The target is a DUF1059 domain-containing protein from Chloroflexota.

Target sequence: MLIRYSCKDMGLTCQFFVKGVTLEEVTKMAFDHVMEKHQDQFNNIQTEAEIERMQQALARSTRVVPG

Starting minibinder sequence: SKELKRVAREIFENVLLPSVNKVTPENVKEIKRRDERRADRVLKKNGLPGSLKAKRMARYYTHFIIRIVAAVAAAMKAMAEGAANQ

Structure prediction before any mutation:
């Protein structure tokens, strides 16, 4: 069983995805990528509604998949 | 900002990442609140307690991790319940 994160599922035009055995591994790789490539998109979030929408998109973007 | 990026990574590595495997659907609100307080302390130590941009960035990354963990925990619970119903 693998855990998958995908920027495409988050609504970005980026093709980055990562799979890993542990949530910690996937979360670290996803964070490193987002901080490096997508910081501008997240630094401009200003309202509570925008924050909530982004949180829901992140939840959709991480899944458990067959290994 | 280079300083904000460094502080955000410090918060991620020292506050958020250690919590990742401990979050459940039942405790996610408590862990979110705790980790937000811890992130605020790191911001204060780095001279950023009043920066709205730094607070939003730290809050956003806290919610990023917590939401991923909650979604995965919910998915694992749904898979276990589906198997039990077969």
């Amino acid at each position: 069983m693998l855990i998958r994160y995908s920027c495409k599922d988050m609504g970005l035009t980026c093709q980055f995805f990562v799979k890993g055995v542990t949530l910690e591994e996937v979360t670290k790789m996803a964070f490193d990528h987002v901080m490096e490539k997508h910081q501008d998109q997240f630094n401009n979030i200003q309202t509570e509604a925008e924050i909530e929408r982004m949180q829901q998109a992140l939840a959709r973007s991480t899944r458990v998949v067959p290994g | 900002s280079k300083e904000l990026k460094r502080v955000a990574r410090e918060i991620f590595e020292n506050v958020l990442l250690p919590s990742v495997n401990k979050v459940t659907p039942e405790n996610v609100k408590e862990i979110k609140r705790r980790d937000e307080r811890r992130a605020d302390r790191v911001l204060k130590k780095n001279g950023l307690p009043g920066s709205l941009k730094a607070k939003r960035m730290a809050r956003y990354y806290t919610h990023f991790i917590i939401r991923i963990v909650a979604a995965v925990a919910a998915a694992m619970k749904a898979m276990a319940e589906g198997a039990a119903n077969q």

All structures here are computed, and every effect on binding is a prediction, not a measurement.

Round 1. What does H63->Q, in the binder's third helix, do? The starting design has no reliable placement on the target, so H63 has no contacts to assign.

Result: Predicted binding is essentially unchanged, and the starting design remains the reference, the best design so far. The variant cannot be placed reliably either, so this says little about what position 63 prefers.

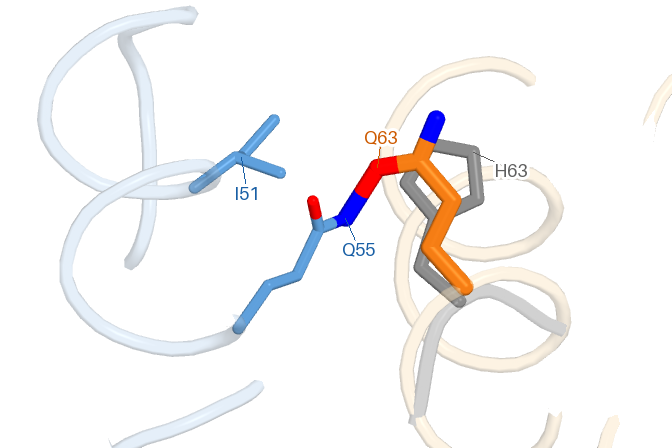
Binder H63->Q beside target I51 and Q55, with the old side chain gray, the new one orange and target residues blue. Dashes in these pictures mark polar contacts in a single prediction; the text counts only contacts that most of the models share.

Round 2. How does M57->I, also in helix 3, fare? It exchanges a flexible hydrophobic side chain, whose partners are still undefined, for a branched one.

Result: The substitution is predicted to be neutral and is not kept. The binder still finds no convincing position on the target.

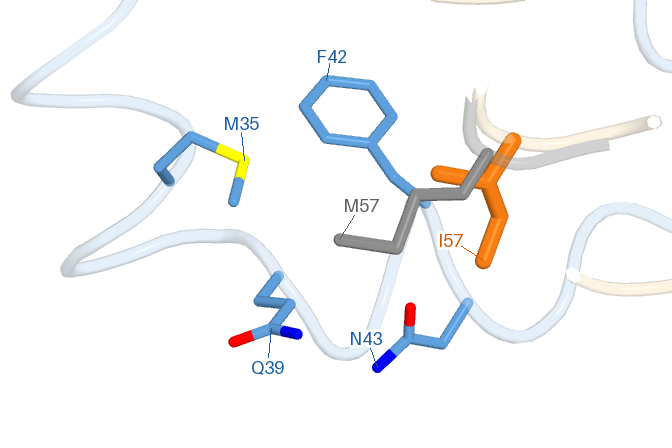
Binder M57->I with target M35, Q39, F42 and N43.

Round 3. What happens when V20->F puts an aromatic ring on binder helix 1? The valine's contacts are likewise uncertain.

Result: Computed binding goes down, so V20 stays. The ring may be too bulky, but neither design gives a dependable complex in which to check that.

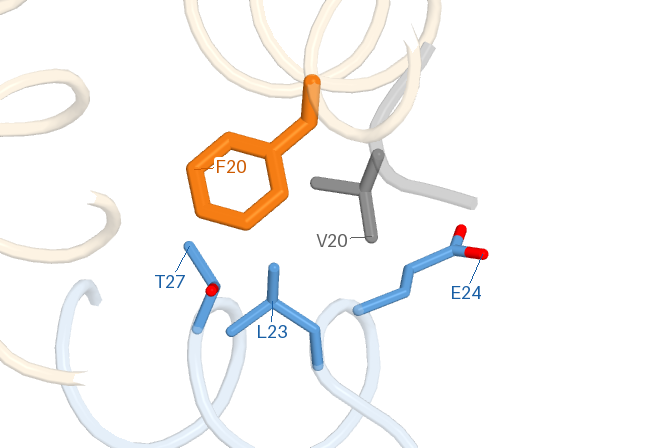
Binder V20->F with target L23, E24 and T27.

Round 4. What follows from A75->Q, toward the end of binder helix 3? A methyl group with no established partner gives way to a longer, polar side chain.

Result: Predicted binding is greatly improved, and this variant becomes the reference. The binder now takes a well-defined position, with its Q75 hydrogen bonding to the backbone of target T62 and V64 and resting against target R63. The longer side chain probably anchors the helix by reaching a target strand that alanine can hardly engage.

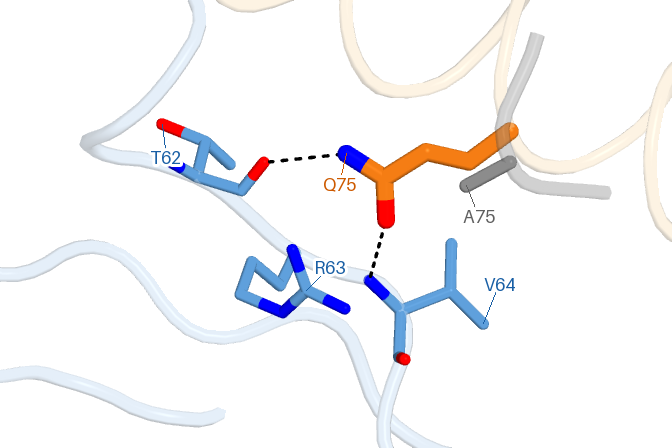
Binder A75->Q with target T62, R63 and V64.

Round 5. Does V69->A in helix 3 matter? Binder V69 lies against L23, in a target helix.

Result: The effect is predicted to be neutral, and the reference stands. Alanine still reaches target L23, so a small side chain seems sufficient. Elsewhere, binder H63 and F64 pick up target M54, while binder E13 loses a salt bridge to target K28 and binder V20 leaves target E24.

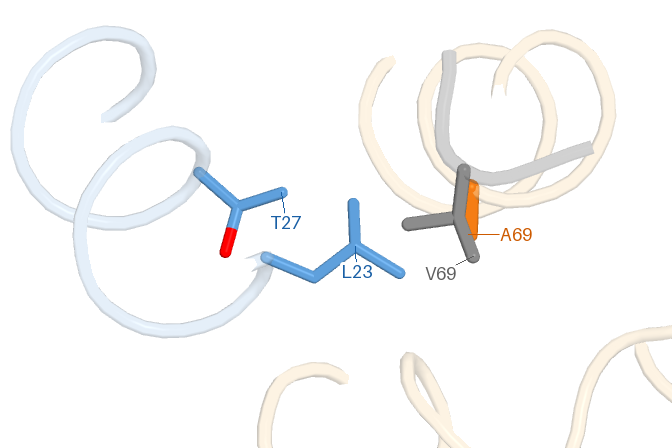
Binder V69->A with target L23 and T27.

Round 6. What does the charge reversal R56->E do? Binder R56, in helix 3, leans on target loop residue Q46 and hydrogen bonds to it.

Result: It is computed to be strongly unfavorable and is discarded. The binder no longer has a trustworthy placement. A short, negatively charged side chain may suit this loop poorly, though there are no reliable new contacts to show why.

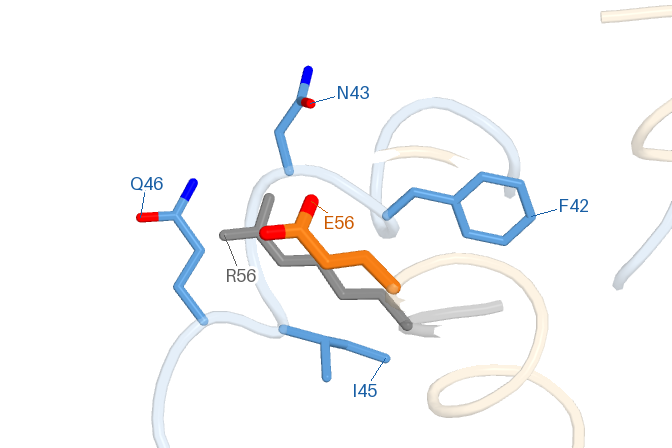
Binder R56->E with target F42, N43, I45 and Q46.

Round 7. How about V20->I, which adds a single carbon? In the current reference, binder V20 touches target L23 and E24.

Result: Predicted binding stays about the same, and valine is retained. Isoleucine meets the same residues, suggesting room for a modest enlargement. The salt bridge from binder E13 to target K28 and the hydrogen bond from binder N21 to target E24 disappear without evident cost.

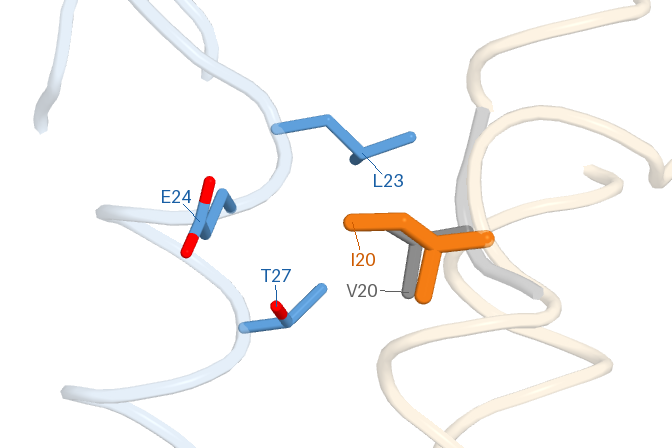
Binder V20->I with target L23, E24 and T27.

Round 8. What comes of removing a side chain with R67->G? Binder R67, in helix 3, rests on Q55 and L58 of a target helix.

Result: Computed binding goes up, and the new reference carries G67 along with Q75. Glycine only grazes target Q55 and L58. Binder R9 and I65 gain contact with target F31, while binder E13, I68 and M79 lose target K28, L58 and M1, respectively. Glycine usually destabilizes a helix, but shedding the bulky arginine may let the binder settle better around target F31.

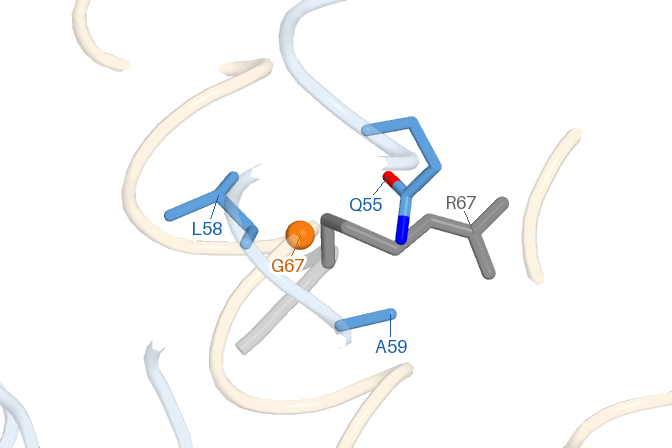
Binder R67->G with target Q55, L58 and A59.

Round 9. What is the effect of I68->R at the neighboring position? Binder I68 sits against Y5, on a target strand.

Result: Predicted binding is sharply reduced, so I68 stays. The arginine touches target Y5 and L58 and hydrogen bonds to target T62, but binder A8 and R9 lose target F31, and binder K53 loses target F42. Pushing a long, charged side chain into a largely hydrophobic patch probably costs more than new hydrogen bonds, here and at the target's N43 and I45, can repay.

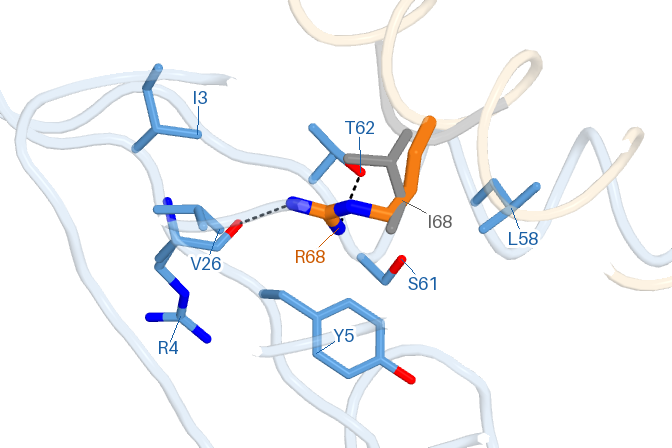
Binder I68->R with nearby target residues including I3, Y5, L58 and T62.

Round 10. How do A8->I and K53->H behave together? Binder A8, in helix 1, touches target F31, and binder K53, in helix 3, touches target F42.

Result: The pair is predicted to be deleterious and is dropped. Binder I8 reaches target F31 and M35, but H53 finds no lasting partner, and binder K5 loses its salt bridge to target E36. Crowding at position 8 or the lost contact at 53 could be responsible; the two cannot be separated here.

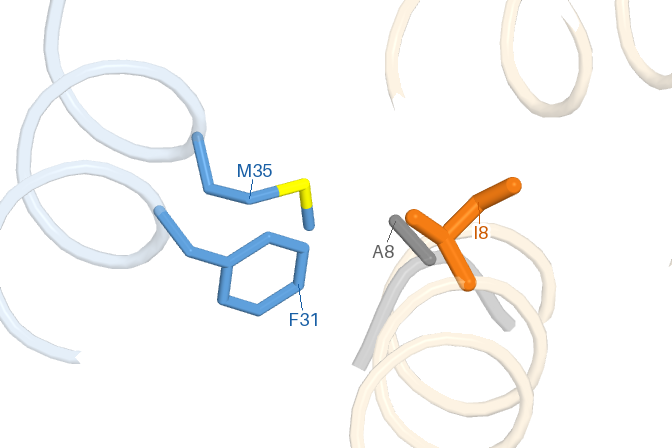
Binder A8->I with target F31 and M35.

Round 11. What do two tryptophans, K5->W and M57->W, bring? Binder K5, in helix 1, touches target M35 and Q39 and pairs with target E36, while binder M57 lies on target F42.

Result: Together they are computed to be unfavorable, and neither is kept. Binder W5 retains only target M35, binder W57 still meets target F42, and binder A8 loses target F31. The rings add bulk without finding new partners, and either may disturb the fit.

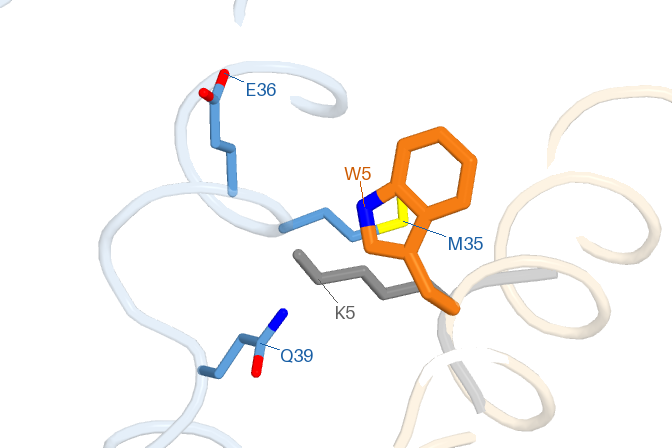
Binder K5->W with target M35, E36 and Q39.

Round 12. How does the binder respond to R9->V in helix 1? Its R9 lies along target F31 and forms a salt bridge with target D32.

Result: Computed binding holds about level, and the reference keeps R9. Valine contacts target F31 and M35, binder R59 gains a salt bridge to target E48, and binder F64 reaches target M54. These gains may offset the lost charge pair.

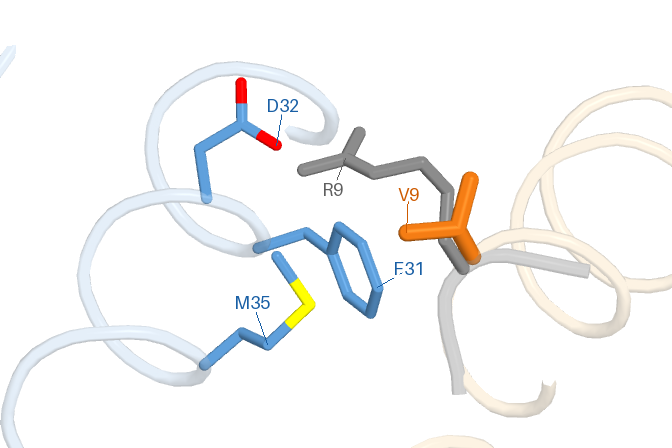
Binder R9->V with target F31, D32 and M35.

Round 13. What happens with Y60->L in helix 3? Binder Y60 nestles among target helix residues V34 and M54 and target loop residues Q41, F42 and I45.

Result: Predicted binding is reduced, and tyrosine stays. Leucine keeps target F42, I45 and M54 but misses V34 and Q41. Binder K53 and M57 also lose target F42, although binder F64 gains it. Leucine may fit this pocket less well, though size need not be the whole reason.

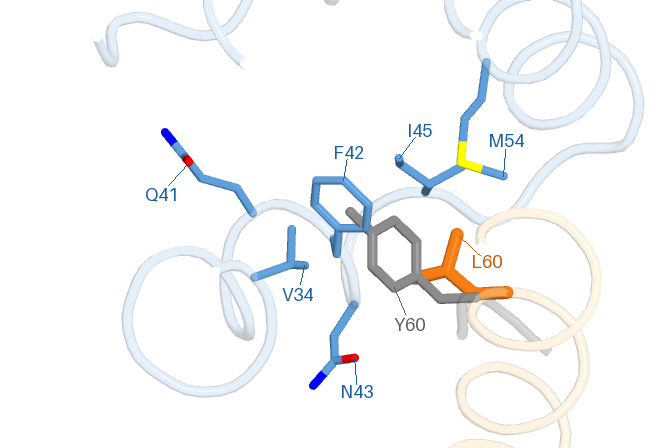
Binder Y60->L with target V34, Q41, F42, N43, I45 and M54.

Round 14. What does reversing a charge with K5->E do? Binder K5 has its salt bridge to target E36 and its contacts with target M35 and Q39.

Result: The reversal is predicted to be neutral and is not carried forward. Glutamate gives up the salt bridge but still touches target M35 and hydrogen bonds to target Q39. One polar interaction apparently can stand in for another here.

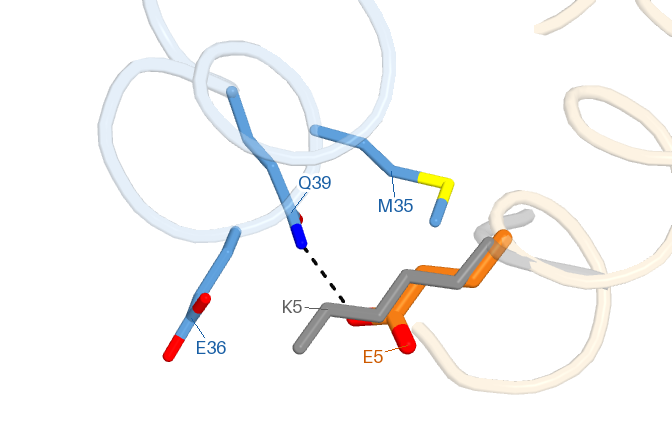
Binder K5->E with target M35, E36 and Q39.

Round 15. How do Y60->V and Q75->I fare as a pair? Binder Y60 occupies the pocket around target F42. Binder Q75 hydrogen bonds to the backbone of target T62 and V64 and touches target R63 and V64.

Result: Predicted binding is roughly unchanged, and the reference stands. Binder V60 reaches only target F42 and I45, while binder I75 stays against target R63 and V64 without the hydrogen bonds. Reaching that strand may therefore matter more than bonding to it. Binder Y61 gains target F42, perhaps compensating, but the contacts do not clearly explain why this pair is tolerated when Y60->L is not.

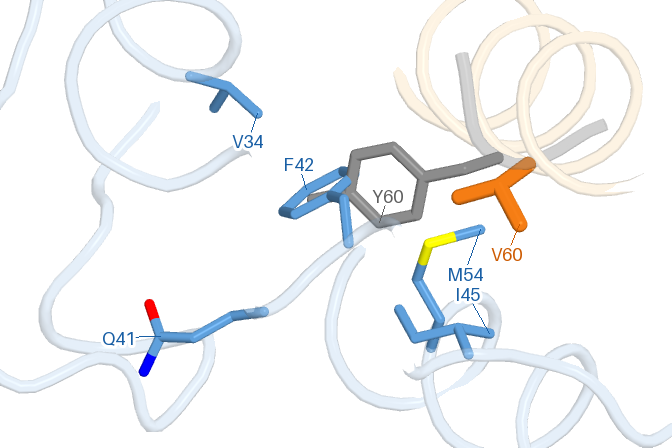
Binder Y60->V with target V34, Q41, F42, I45 and M54.

Round 16. What about L17->V with R56->M? Binder L17, in helix 1, touches target E24, and binder R56 contacts and hydrogen bonds to target Q46.

Result: The combination is predicted to be neutral and is set aside. Binder V17 scarcely reaches target E24, while binder M56 lies against target N43 and Q46. Taken with round 6, this suggests that position 56 can do without a positive charge, accepting a long neutral side chain more readily than an acidic one.

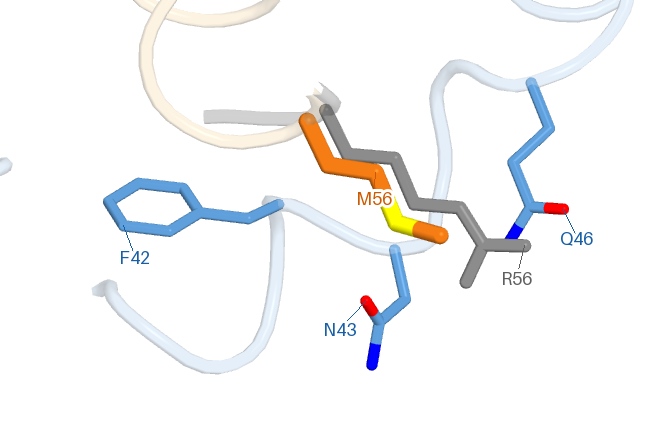
Binder R56->M with target F42, N43 and Q46.

Round 17. Does lengthening a helix 3 side chain with A71->Q make a difference? Binder A71 touches target T62.

Result: Computed binding is much the same, so A71 remains. Glutamine spreads across target L58, A59 and T62, and binder H63 gains a backbone hydrogen bond with target Q55. The added contact may only just repay the cost of confining a flexible, polar side chain.

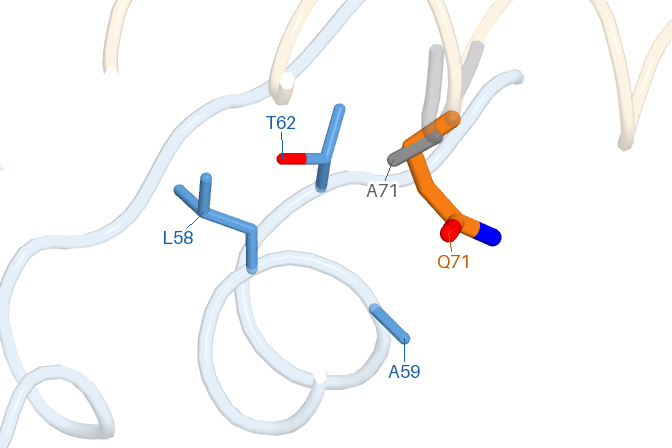
Binder A71->Q with target L58, A59 and T62.

Round 18. What follows from R59->K and F64->E, both in helix 3? Binder R59 touches target I51, and binder F64 sits among target Y5, A30, V34 and L58.

Result: The pair is computed to be unfavorable and is not adopted. Binder K59 keeps target I51, whereas binder E64 retains only target V34. Replacing a ring with a charge in a hydrophobic pocket is the likelier cause, although neither substitution is tested alone.

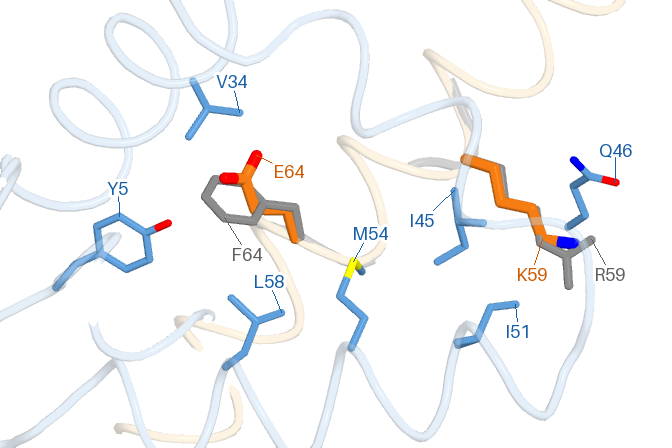
Binder F64->E and R59->K with target Y5, V34, I45, Q46, I51, M54 and L58.

Round 19. How do the adjacent substitutions Y60->W and Y61->L fare? Binder Y60 contacts target V34, Q41, F42, I45 and M54, and binder Y61 rests on target F31 and M35.

Result: The pair is predicted to be beneficial and enters the reference. Binder W60 keeps the tyrosine's partners and adds a hydrogen bond to the backbone of target Q41, while binder L61 still covers target F31 and M35. Binder A8, H63 and F64 gain target M35, I45 and M54, respectively, as binder K5 loses target M35 and binder K53 loses target F42. Tryptophan plausibly fills the pocket while offering its ring NH to the loop, and leucine may ease nearby packing, but the credit belongs to the pair.

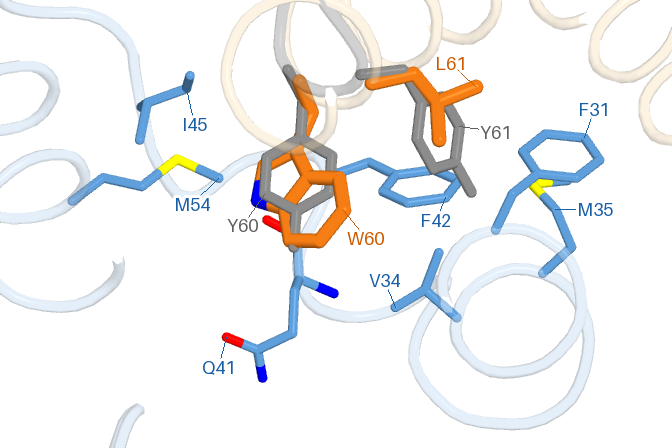
Binder Y60->W and Y61->L with target F31, V34, M35, Q41, F42, I45 and M54.

The best design overall carries Y60->W, Y61->L, R67->G and A75->Q, and its predicted binding is far better than that of the start.

Final sequence: SKELKRVAREIFENVLLPSVNKVTPENVKEIKRRDERRADRVLKKNGLPGSLKAKRMARWLTHFIIGIVAAVAAQMKAMAEGAANQ

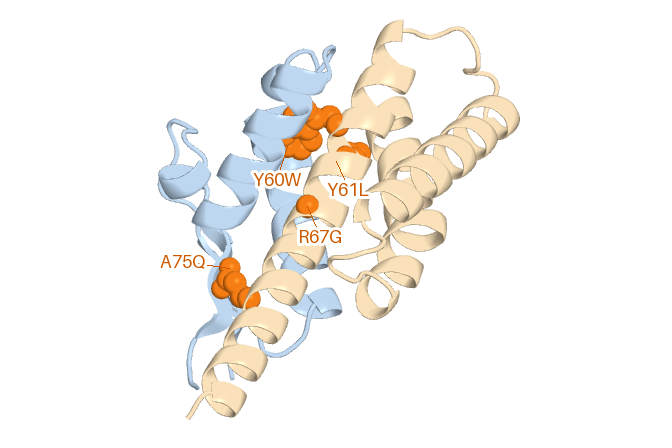
The whole final complex, with the target pale blue, the binder pale orange and side chains that differ from the start as orange spheres.

Against this target, the predictions favor a largely hydrophobic face on binder helix 3. Position 75 calls for a side chain that reaches the target strand at T62 to V64: glutamine gives the largest computed gain, and isoleucine is tolerated in one paired substitution. Position 60 does best as tryptophan, in company with leucine at 61, filling the pocket beside target F42. Binder F64 and I68 appear best left hydrophobic against target Y5 and its surroundings, glycine is preferred to arginine at 67, and a long, nonacidic side chain suits position 56 beside target Q46.

Binder helix 1 supplies further contacts, with A8, R9 and F12 around target F31, and its salt bridges seem individually replaceable. The predictions argue against arginine at 68, glutamate at 56, leucine at 60 and probably glutamate at 64. They also suggest caution with extra bulk at binder positions 5, 8, 20 and 57, though that evidence comes from paired substitutions or uncertain structures. Added contacts alone do not ensure better predicted binding; each side chain has to suit the shape and polarity of the patch it meets.